A minibinder against bacterial single-stranded DNA-binding protein

The target was bacterial single-stranded DNA-binding protein, which protects exposed DNA during replication and repair. The site comprised a strand edge, the neighbouring sheet surface and flanking loops.

Target sequence: MATLNKVILIGNLGADPEIRETAAGNTVAQFSLATNEYRPNGEGTYEEHTEWHRIVLFGQAADTYGRMLSKGDRVFIDGRIQTRTWQDAEGNEHKIREIIAWQVRRLSNGMPAAKAAVNG

Starting binder, 78 residues: DEEDKIVEMLAERLLEEGKNPNKPYSNIAVFINEDVSPKEVGELFVNMLAIVDDEEDLRFVAKVLARNFLEVKKKREQ

Predicted structure:
């Protein structure tokens, strides 16, 4: 590999995973994952920004975690970025940034953390 | 082995971070490309470990992070 493309996340699911099968019979699971960052706001304090990531799982991981995970679960993700292009009915191109997960682990404290309290 | 040494390094840096009473994150994303130095990766990984509460989860995450750190280091050496 001539370059690096690694993404590692800890975040919470925004909804239950969507599970589907490809035409070839392979399982795909997709879900949104929320992560947070704190940015200086120019007034000596910080503001919280929530970033939403589209997570995609394939195969056995999709079968396992697609059925196991639920809205609000906290997970550890190890994967890579992939940008996918699709064309709508009107011919407009759209790009979707997805994270293809290699590993997923549900963390034992899957409840969303109180973000303001943690960053105090 | 090499992964275990990295786990120890991350654990030592985490203890230094633990002297700070404030945690900067509740959830975190780390994006690694060829522009990110091994030092920056290590700092980001320590921040990720700081928000993992369960001991068993911590061991799992630390091992995965150590594996990723080794890959980053080796790619930068080539």
């Amino acid at each position: 590999m001539a370059t690096l493309n690694k993404v590692i996340l800890i975040g919470n699911l925004g909804a239950d995973p969507e599970i589907r099968e490809t035409a070839a019979g392979n399982t795909v699971a997709q879900f949104s994952l929320a992560t947070n960052e704190y940015r200086p706001n120019g007034e000596g304090t910080y503001e919280e920004h929530t970033e939403w990531h589209r997570i995609v799982l394939f195969g056995q991981a999709a079968d396992t975690y697609g059925r196991m995970l639920s809205k609000g679960d906290r997970v550890f993700i190890d994967g890579r970025i992939q940008t996918r292009t699709w064309q709508d009915a009107e011919g407009n191109e759209h790009k979707i940034r997805e994270i293809i997960a290699w590993q997923v682990r549900r963390l034992s404290n899957g409840m969303p953390a109180a973000k303001a309290a943690v960053n105090g | 082995d090499e992964e275990d040494k990295i786990v120890e390094m991350l654990a030592e840096r985490l203890l230094e971070e633990g002297k700070n009473p404030n945690k900067p994150y509740s959830n975190i994303a780390v994006f690694i490309n060829e522009d990110v130095s091994p030092k920056e990766v290590g700092e980001l990984f320590v921040n990720m470990l700081a928000i993992v509460d369960d001991e068993e989860d911590l061991r799992f995450v630390a091992k995965v992070l150590a594996r990723n750190f080794l890959e980053v280091k080796k790619k930068r050496e080539q």

All structures and changes in binding came from computational prediction, not measurement.

The binder's strand paired with the target's through backbone hydrogen bonds, while its second and third helices covered target Ile8, Ile10 and Phe76. Each step modified the baseline, meaning the best design so far. Residues belong to the binder unless labelled as the target's.

The first step, p.Phe31Tyr/p.Ile32Val, lowered predicted affinity. On the strand, Tyr31 hydrogen-bonded to target His53 instead of packing against it, and lost target Arg97. Val32 preserved the contacts with target Lys6. The new bond may have been a poor exchange for packing.

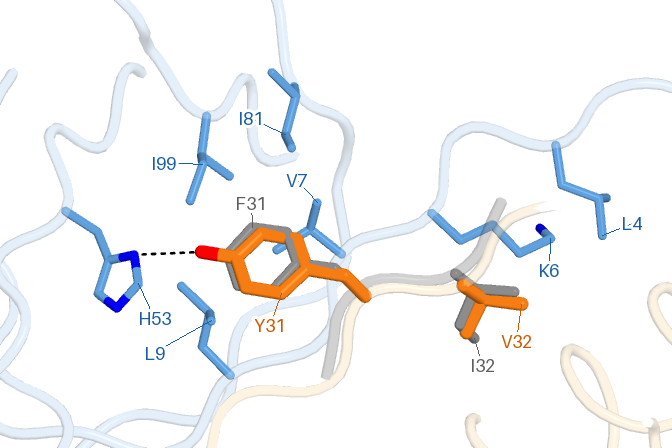
Swaps p.Phe31Tyr/p.Ile32Val near target Lys6, Val7 and His53, with old side chains gray, new ones orange and target residues blue. Only one of the repeated predictions is pictured each time, with dashes for its possible hydrogen bonds; the text goes by what most predictions agree on, which may be fewer bonds.

With p.Ala29Val/p.Phe60Gln, predicted affinity was far lower. Strand residue Ala29 had touched target Thr35, and helical Phe60 had rested against target Phe76 and Arg105. The variant could not be placed reliably, so crowding and lost aromatic packing were only possibilities.

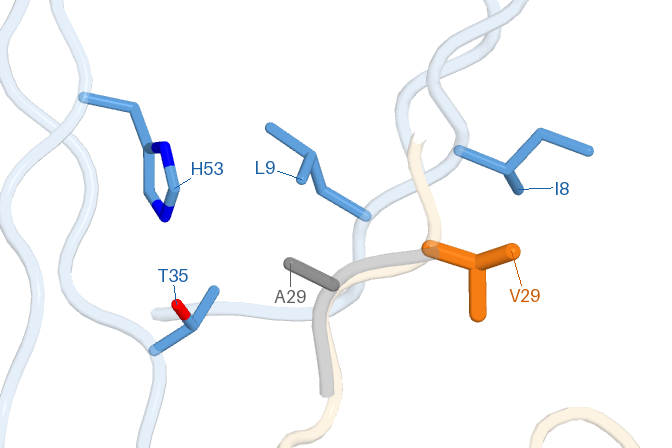
Swap p.Ala29Val, overlaid on the earlier pose, near target Leu9 and Thr35.

Predicted affinity also fell sharply with p.Leu65Phe/p.Lys75Glu. In the third helix, Leu65 had contacted target Ile8 and Phe76, and Lys75 target Leu4. No dependable pose emerged; an oversized ring or the reversed charge could have been responsible.

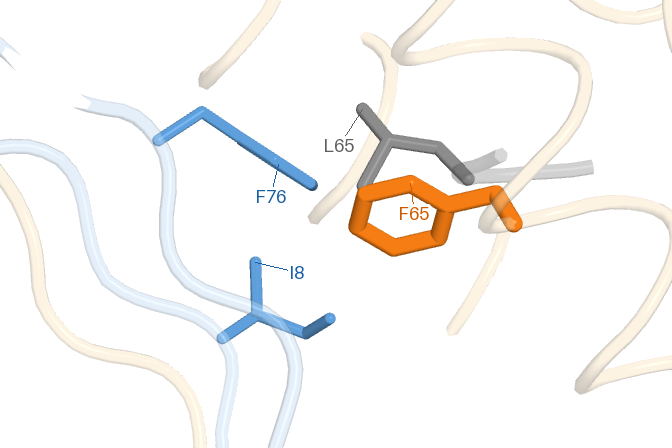
Swap p.Leu65Phe beside target Ile8 and Phe76.

Step four, p.Asn27Glu/p.Phe31Tyr, gave lower predicted affinity. Loop residue Asn27 had hydrogen-bonded to target Asn12 and Arg74, whereas the longer Glu27 found no stable partner, and Ser26 and Ala29 lost contacts too. Tyr31 behaved as before, so either swap could have hurt.

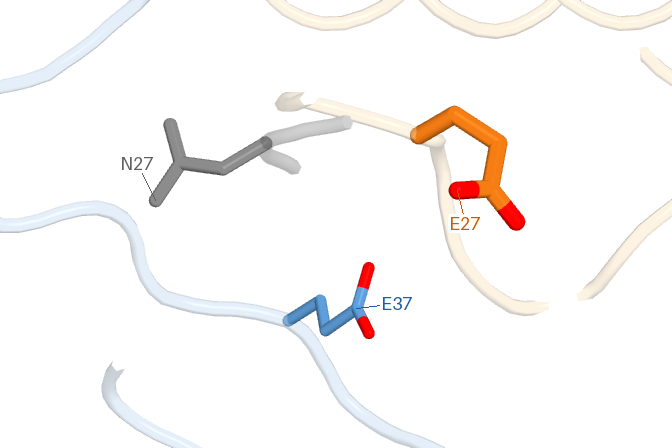
Swap p.Asn27Glu near target Glu37, with the old binder overlaid on the new pose.

For p.Val30Arg/p.Asn33Asp, predicted affinity was much lower. Val30 had paired its backbone with target Ile8, while Asn33 only grazed target Leu4. The new pose was uncertain, but a long, charged side chain plausibly disrupted the middle of the strand.

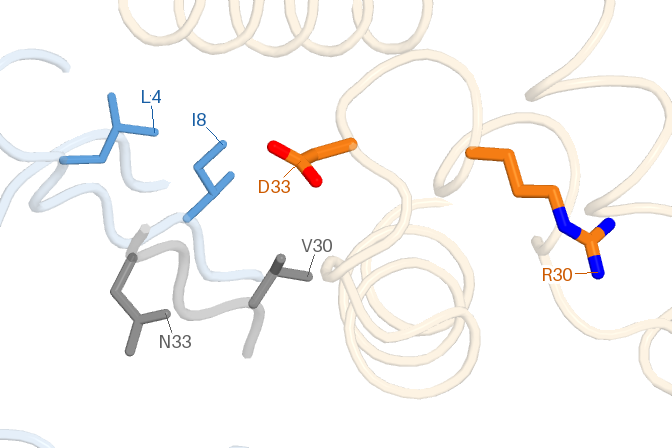
Swaps p.Val30Arg/p.Asn33Asp, overlaid on the earlier pose, near target Ile8 and Leu4.

Step six, p.Val30Ile/p.Lys75Ala, raised predicted affinity and became the baseline. Ile30, another branched residue suited to strands, kept the backbone bond to target Ile8. Ala75 still touched target Leu4 and added a backbone bond to target Ala2, although Leu65 lost target Phe76. Neither swap could be credited alone.

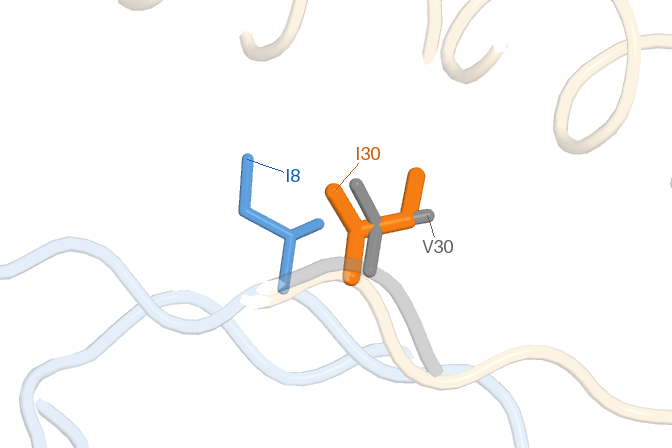
Swap p.Val30Ile beside target Ile8.

Predicted affinity barely moved with p.Ile28Met/p.Val61Ile, and the baseline stayed. Met28 kept the backbone bond to target Ile10, and helical Ile61 still met target Phe76, as might be expected of similar nonpolar residues.

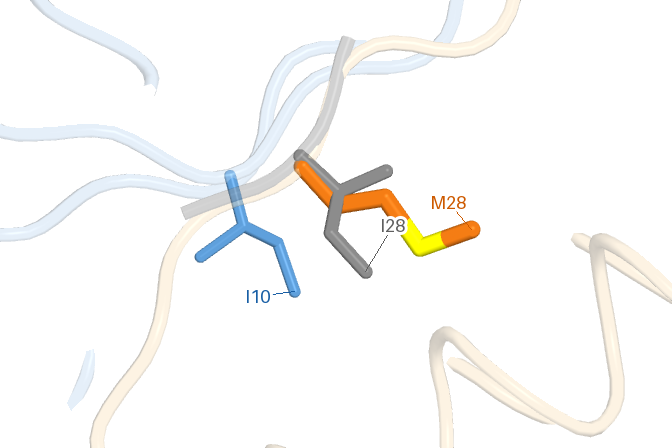
Swap p.Ile28Met beside target Ile10.

Next, p.Asn33Asp/p.Phe60Gln made predicted affinity far lower. Position 33 remained peripheral, while Gln60 kept target Arg105 but lost target Phe76. Glu34 and Leu65 gained contacts, which did not rescue the design. Losing aromatic packing seemed the likelier cause.

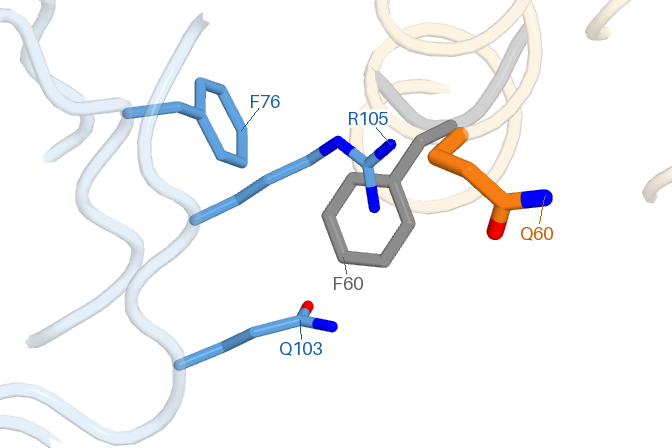
Swap p.Phe60Gln near target Phe76 and Arg105.

Step nine, p.Ile28Leu/p.Val72Ile, left predicted affinity about the same and was not kept. Leu28 maintained the strand pairing. Helical Ile72 touched target Lys6 as well as target Leu4, but Ile32 stopped packing against that lysine, perhaps an even trade.

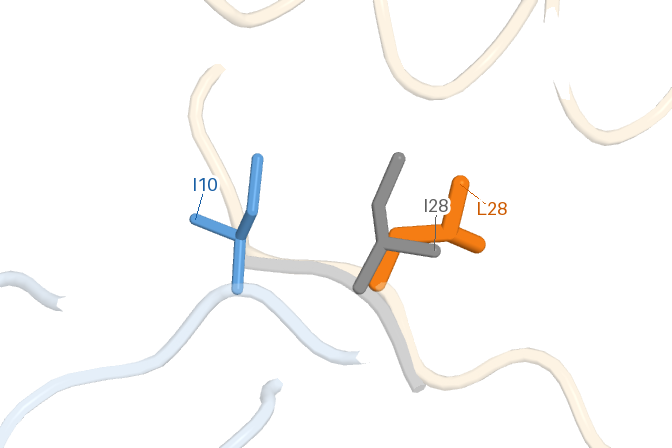
Swap p.Ile28Leu beside target Ile10.

A large drop in predicted affinity followed p.Glu56Tyr/p.Asn68Trp. In the third helix, Glu56 had only brushed target Arg105, but Asn68 had hydrogen-bonded to target Lys6 and Asp78. Bulky tryptophan probably fitted that polar spot badly, though no trustworthy pose confirmed it.

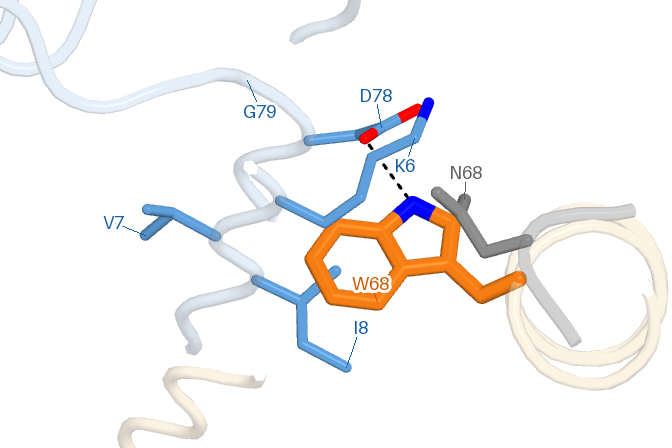
Swap p.Asn68Trp near target Lys6, Ile8 and Asp78.

With p.Ile28Met/p.Glu34Asn, predicted affinity was higher, and both swaps joined the baseline. Met28 retained its backbone bond. Loop residue Glu34 had scarcely reached the target, whereas Asn34 hydrogen-bonded to the backbone of target Ala2 and Leu4. An amide can donate hydrogen bonds as well as accept them, which may have helped. Asp53 also gained contact with target Asn109.

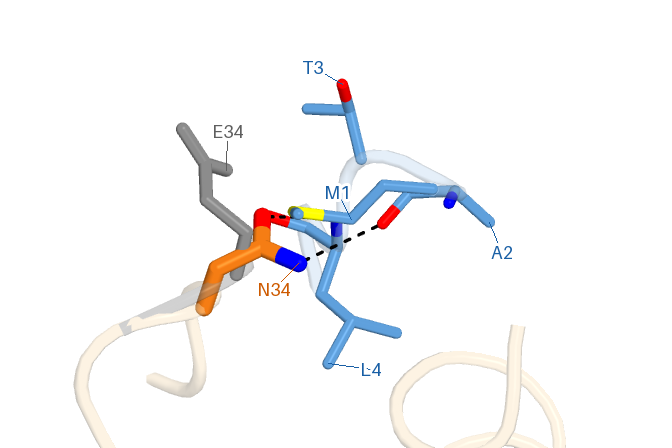
Swap p.Glu34Asn near target Ala2, Thr3 and Leu4.

Step twelve, p.Ser26Glu/p.Glu56Asp, produced no clear change in predicted affinity and was set aside. Loop position 26 still bonded to target Arg74 through its backbone, and position 56 stayed marginal, suggesting that neither side chain contributed much.

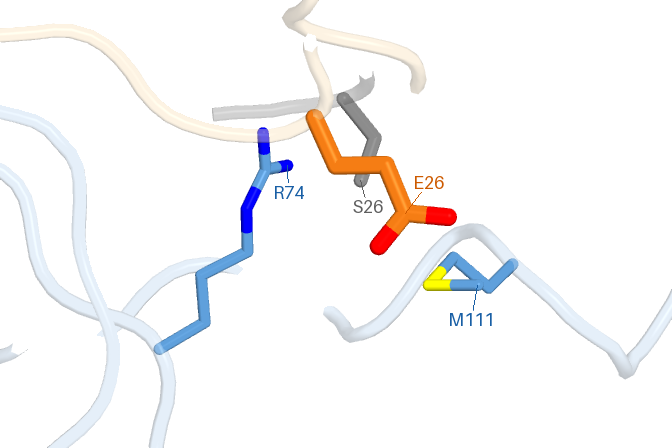
Swap p.Ser26Glu near target Arg74 and Met111.

Predicted affinity held roughly level with p.Asn33Asp/p.Glu56Asp, so the baseline stood. Both positions remained at the fringe, and Asp53 lost target Asn109. This tolerance of Asp33 pointed toward Arg30 and Gln60 as the problems in steps five and eight.

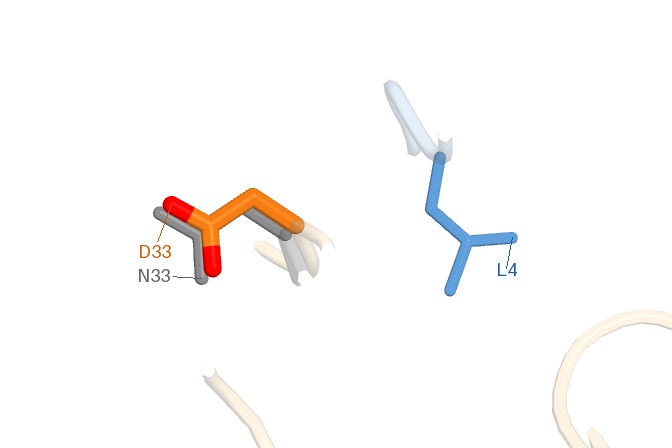
Swap p.Asn33Asp beside target Leu4.

The pair p.Ser26Glu/p.Val61Ile likewise gave similar predicted affinity and was not adopted. The backbone bond to target Arg74 and the packing against target Phe76 both survived.

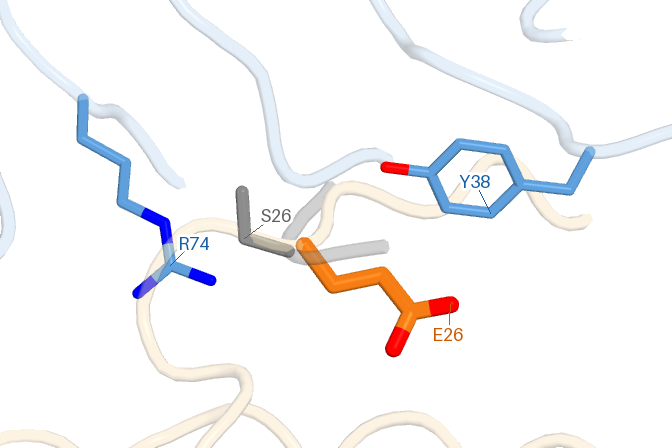
Swap p.Ser26Glu near target Tyr38 and Arg74.

After p.Glu71Gln/p.Ala75Trp, predicted affinity was essentially unchanged, and the baseline remained. Gln71 replaced a salt bridge to target Lys6 with a hydrogen bond. Trp75 spread across target Met1, Ala2 and Leu4, but Asn34 and Asp53 shed contacts. Gains and losses may have cancelled.

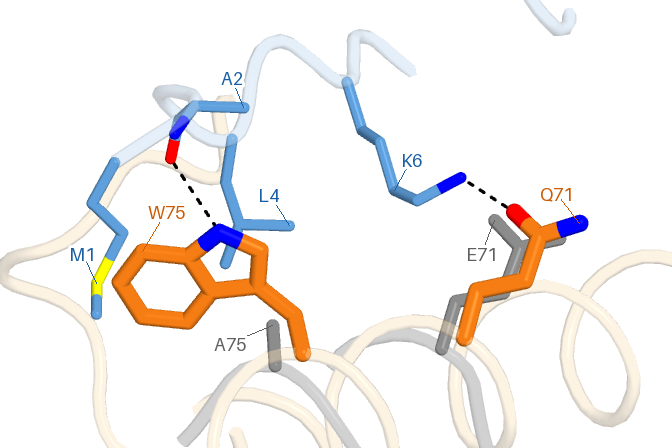
Swaps p.Glu71Gln/p.Ala75Trp near target Met1, Ala2, Leu4 and Lys6.

Step sixteen, p.Ala29Lys/p.Phe31Tyr, lowered predicted affinity. Lys29 reached target Leu9 and His53 and formed a salt bridge with target Glu51, while Tyr31 traded target His53 for target Ile81. Every Tyr31 variant had lost ring packing against that histidine and fared worse, implicating tyrosine without isolating it.

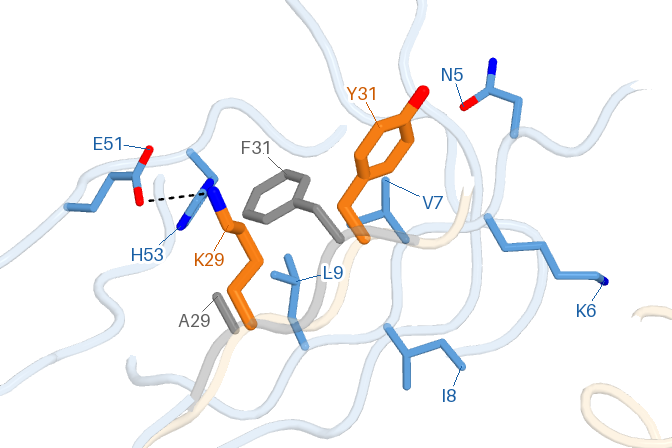
Swaps p.Ala29Lys/p.Phe31Tyr near target Val7, Leu9, Glu51 and His53.

With p.Asn27Asp/p.Asn34Glu, predicted affinity was comparable, and neither swap was retained. Asp27 lost target Asn12 but formed a salt bridge with target Arg74 and hydrogen bonds with target Asn36. Glu34 gave up the bonds to the target's amino-terminal backbone. Either the effects balanced, or Asn34 mattered less than its contacts suggested.

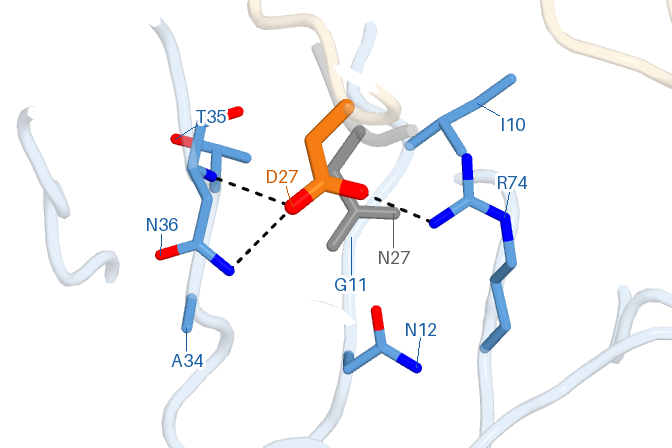
Swap p.Asn27Asp near target Asn12, Asn36 and Arg74.

Predicted affinity came out lower for p.Pro24Asn/p.Ala75Pro. Loop position 24 lost target Tyr38, and both Pro75 and Val72 lost target Leu4. Proline lacks the backbone hydrogen that a helix uses and may have distorted this one, though a looser loop at 24 could also have contributed.

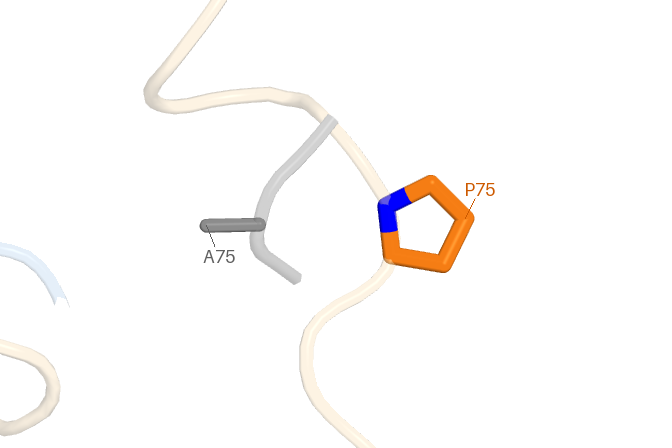
Swap p.Ala75Pro, with the old binder overlaid on the new pose.

The best design overall came from step eleven. It carried p.Ile28Met/p.Val30Ile/p.Glu34Asn/p.Lys75Ala, with a confidently modelled interface and higher predicted affinity than the start.

Final binder: DEEDKIVEMLAERLLEEGKNPNKPYSNMAIFINNDVSPKEVGELFVNMLAIVDDEEDLRFVAKVLARNFLEVKKAREQ

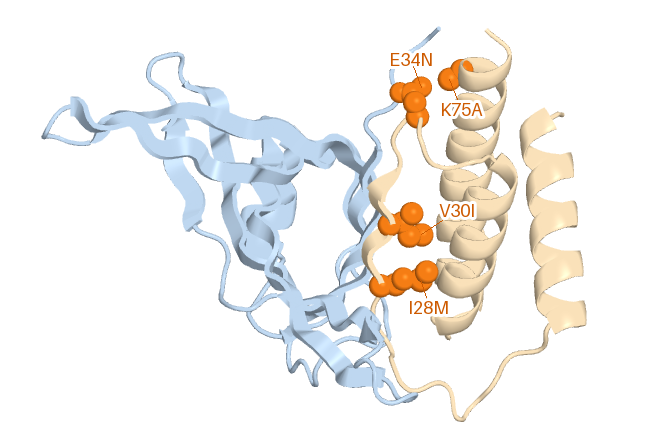
The final complex, with the target pale blue, the binder pale orange and the changed side chains as orange spheres.

Taken together, the predictions favored a binder strand whose positions 28, 30 and 32 paired with target Ile10, Ile8 and Lys6. Position 28 accepted isoleucine, leucine or methionine, while the best design had small Ala29, branched nonpolar Ile30 and aromatic Phe31. On the helices, Phe45, Met48, Phe60, Val61 and Leu65 covered the hydrophobic patch around target Ile8 and Phe76.

Around that core, the favored designs had short polar residues: asparagine or aspartate at 27, Asn68 between target Lys6 and Asp78, and the never-varied Asp57 opposite target Arg105. Asn34 and Ala75 suited the target's amino terminus, though neither was shown to be essential, and positions 26, 33 and 56 tolerated acidic swaps. With the caution that all swaps came in pairs, the predictions argued against arginine at 30, tyrosine at 31, glutamine at 60, extra bulk at 27, 65 or 68, and proline at 75.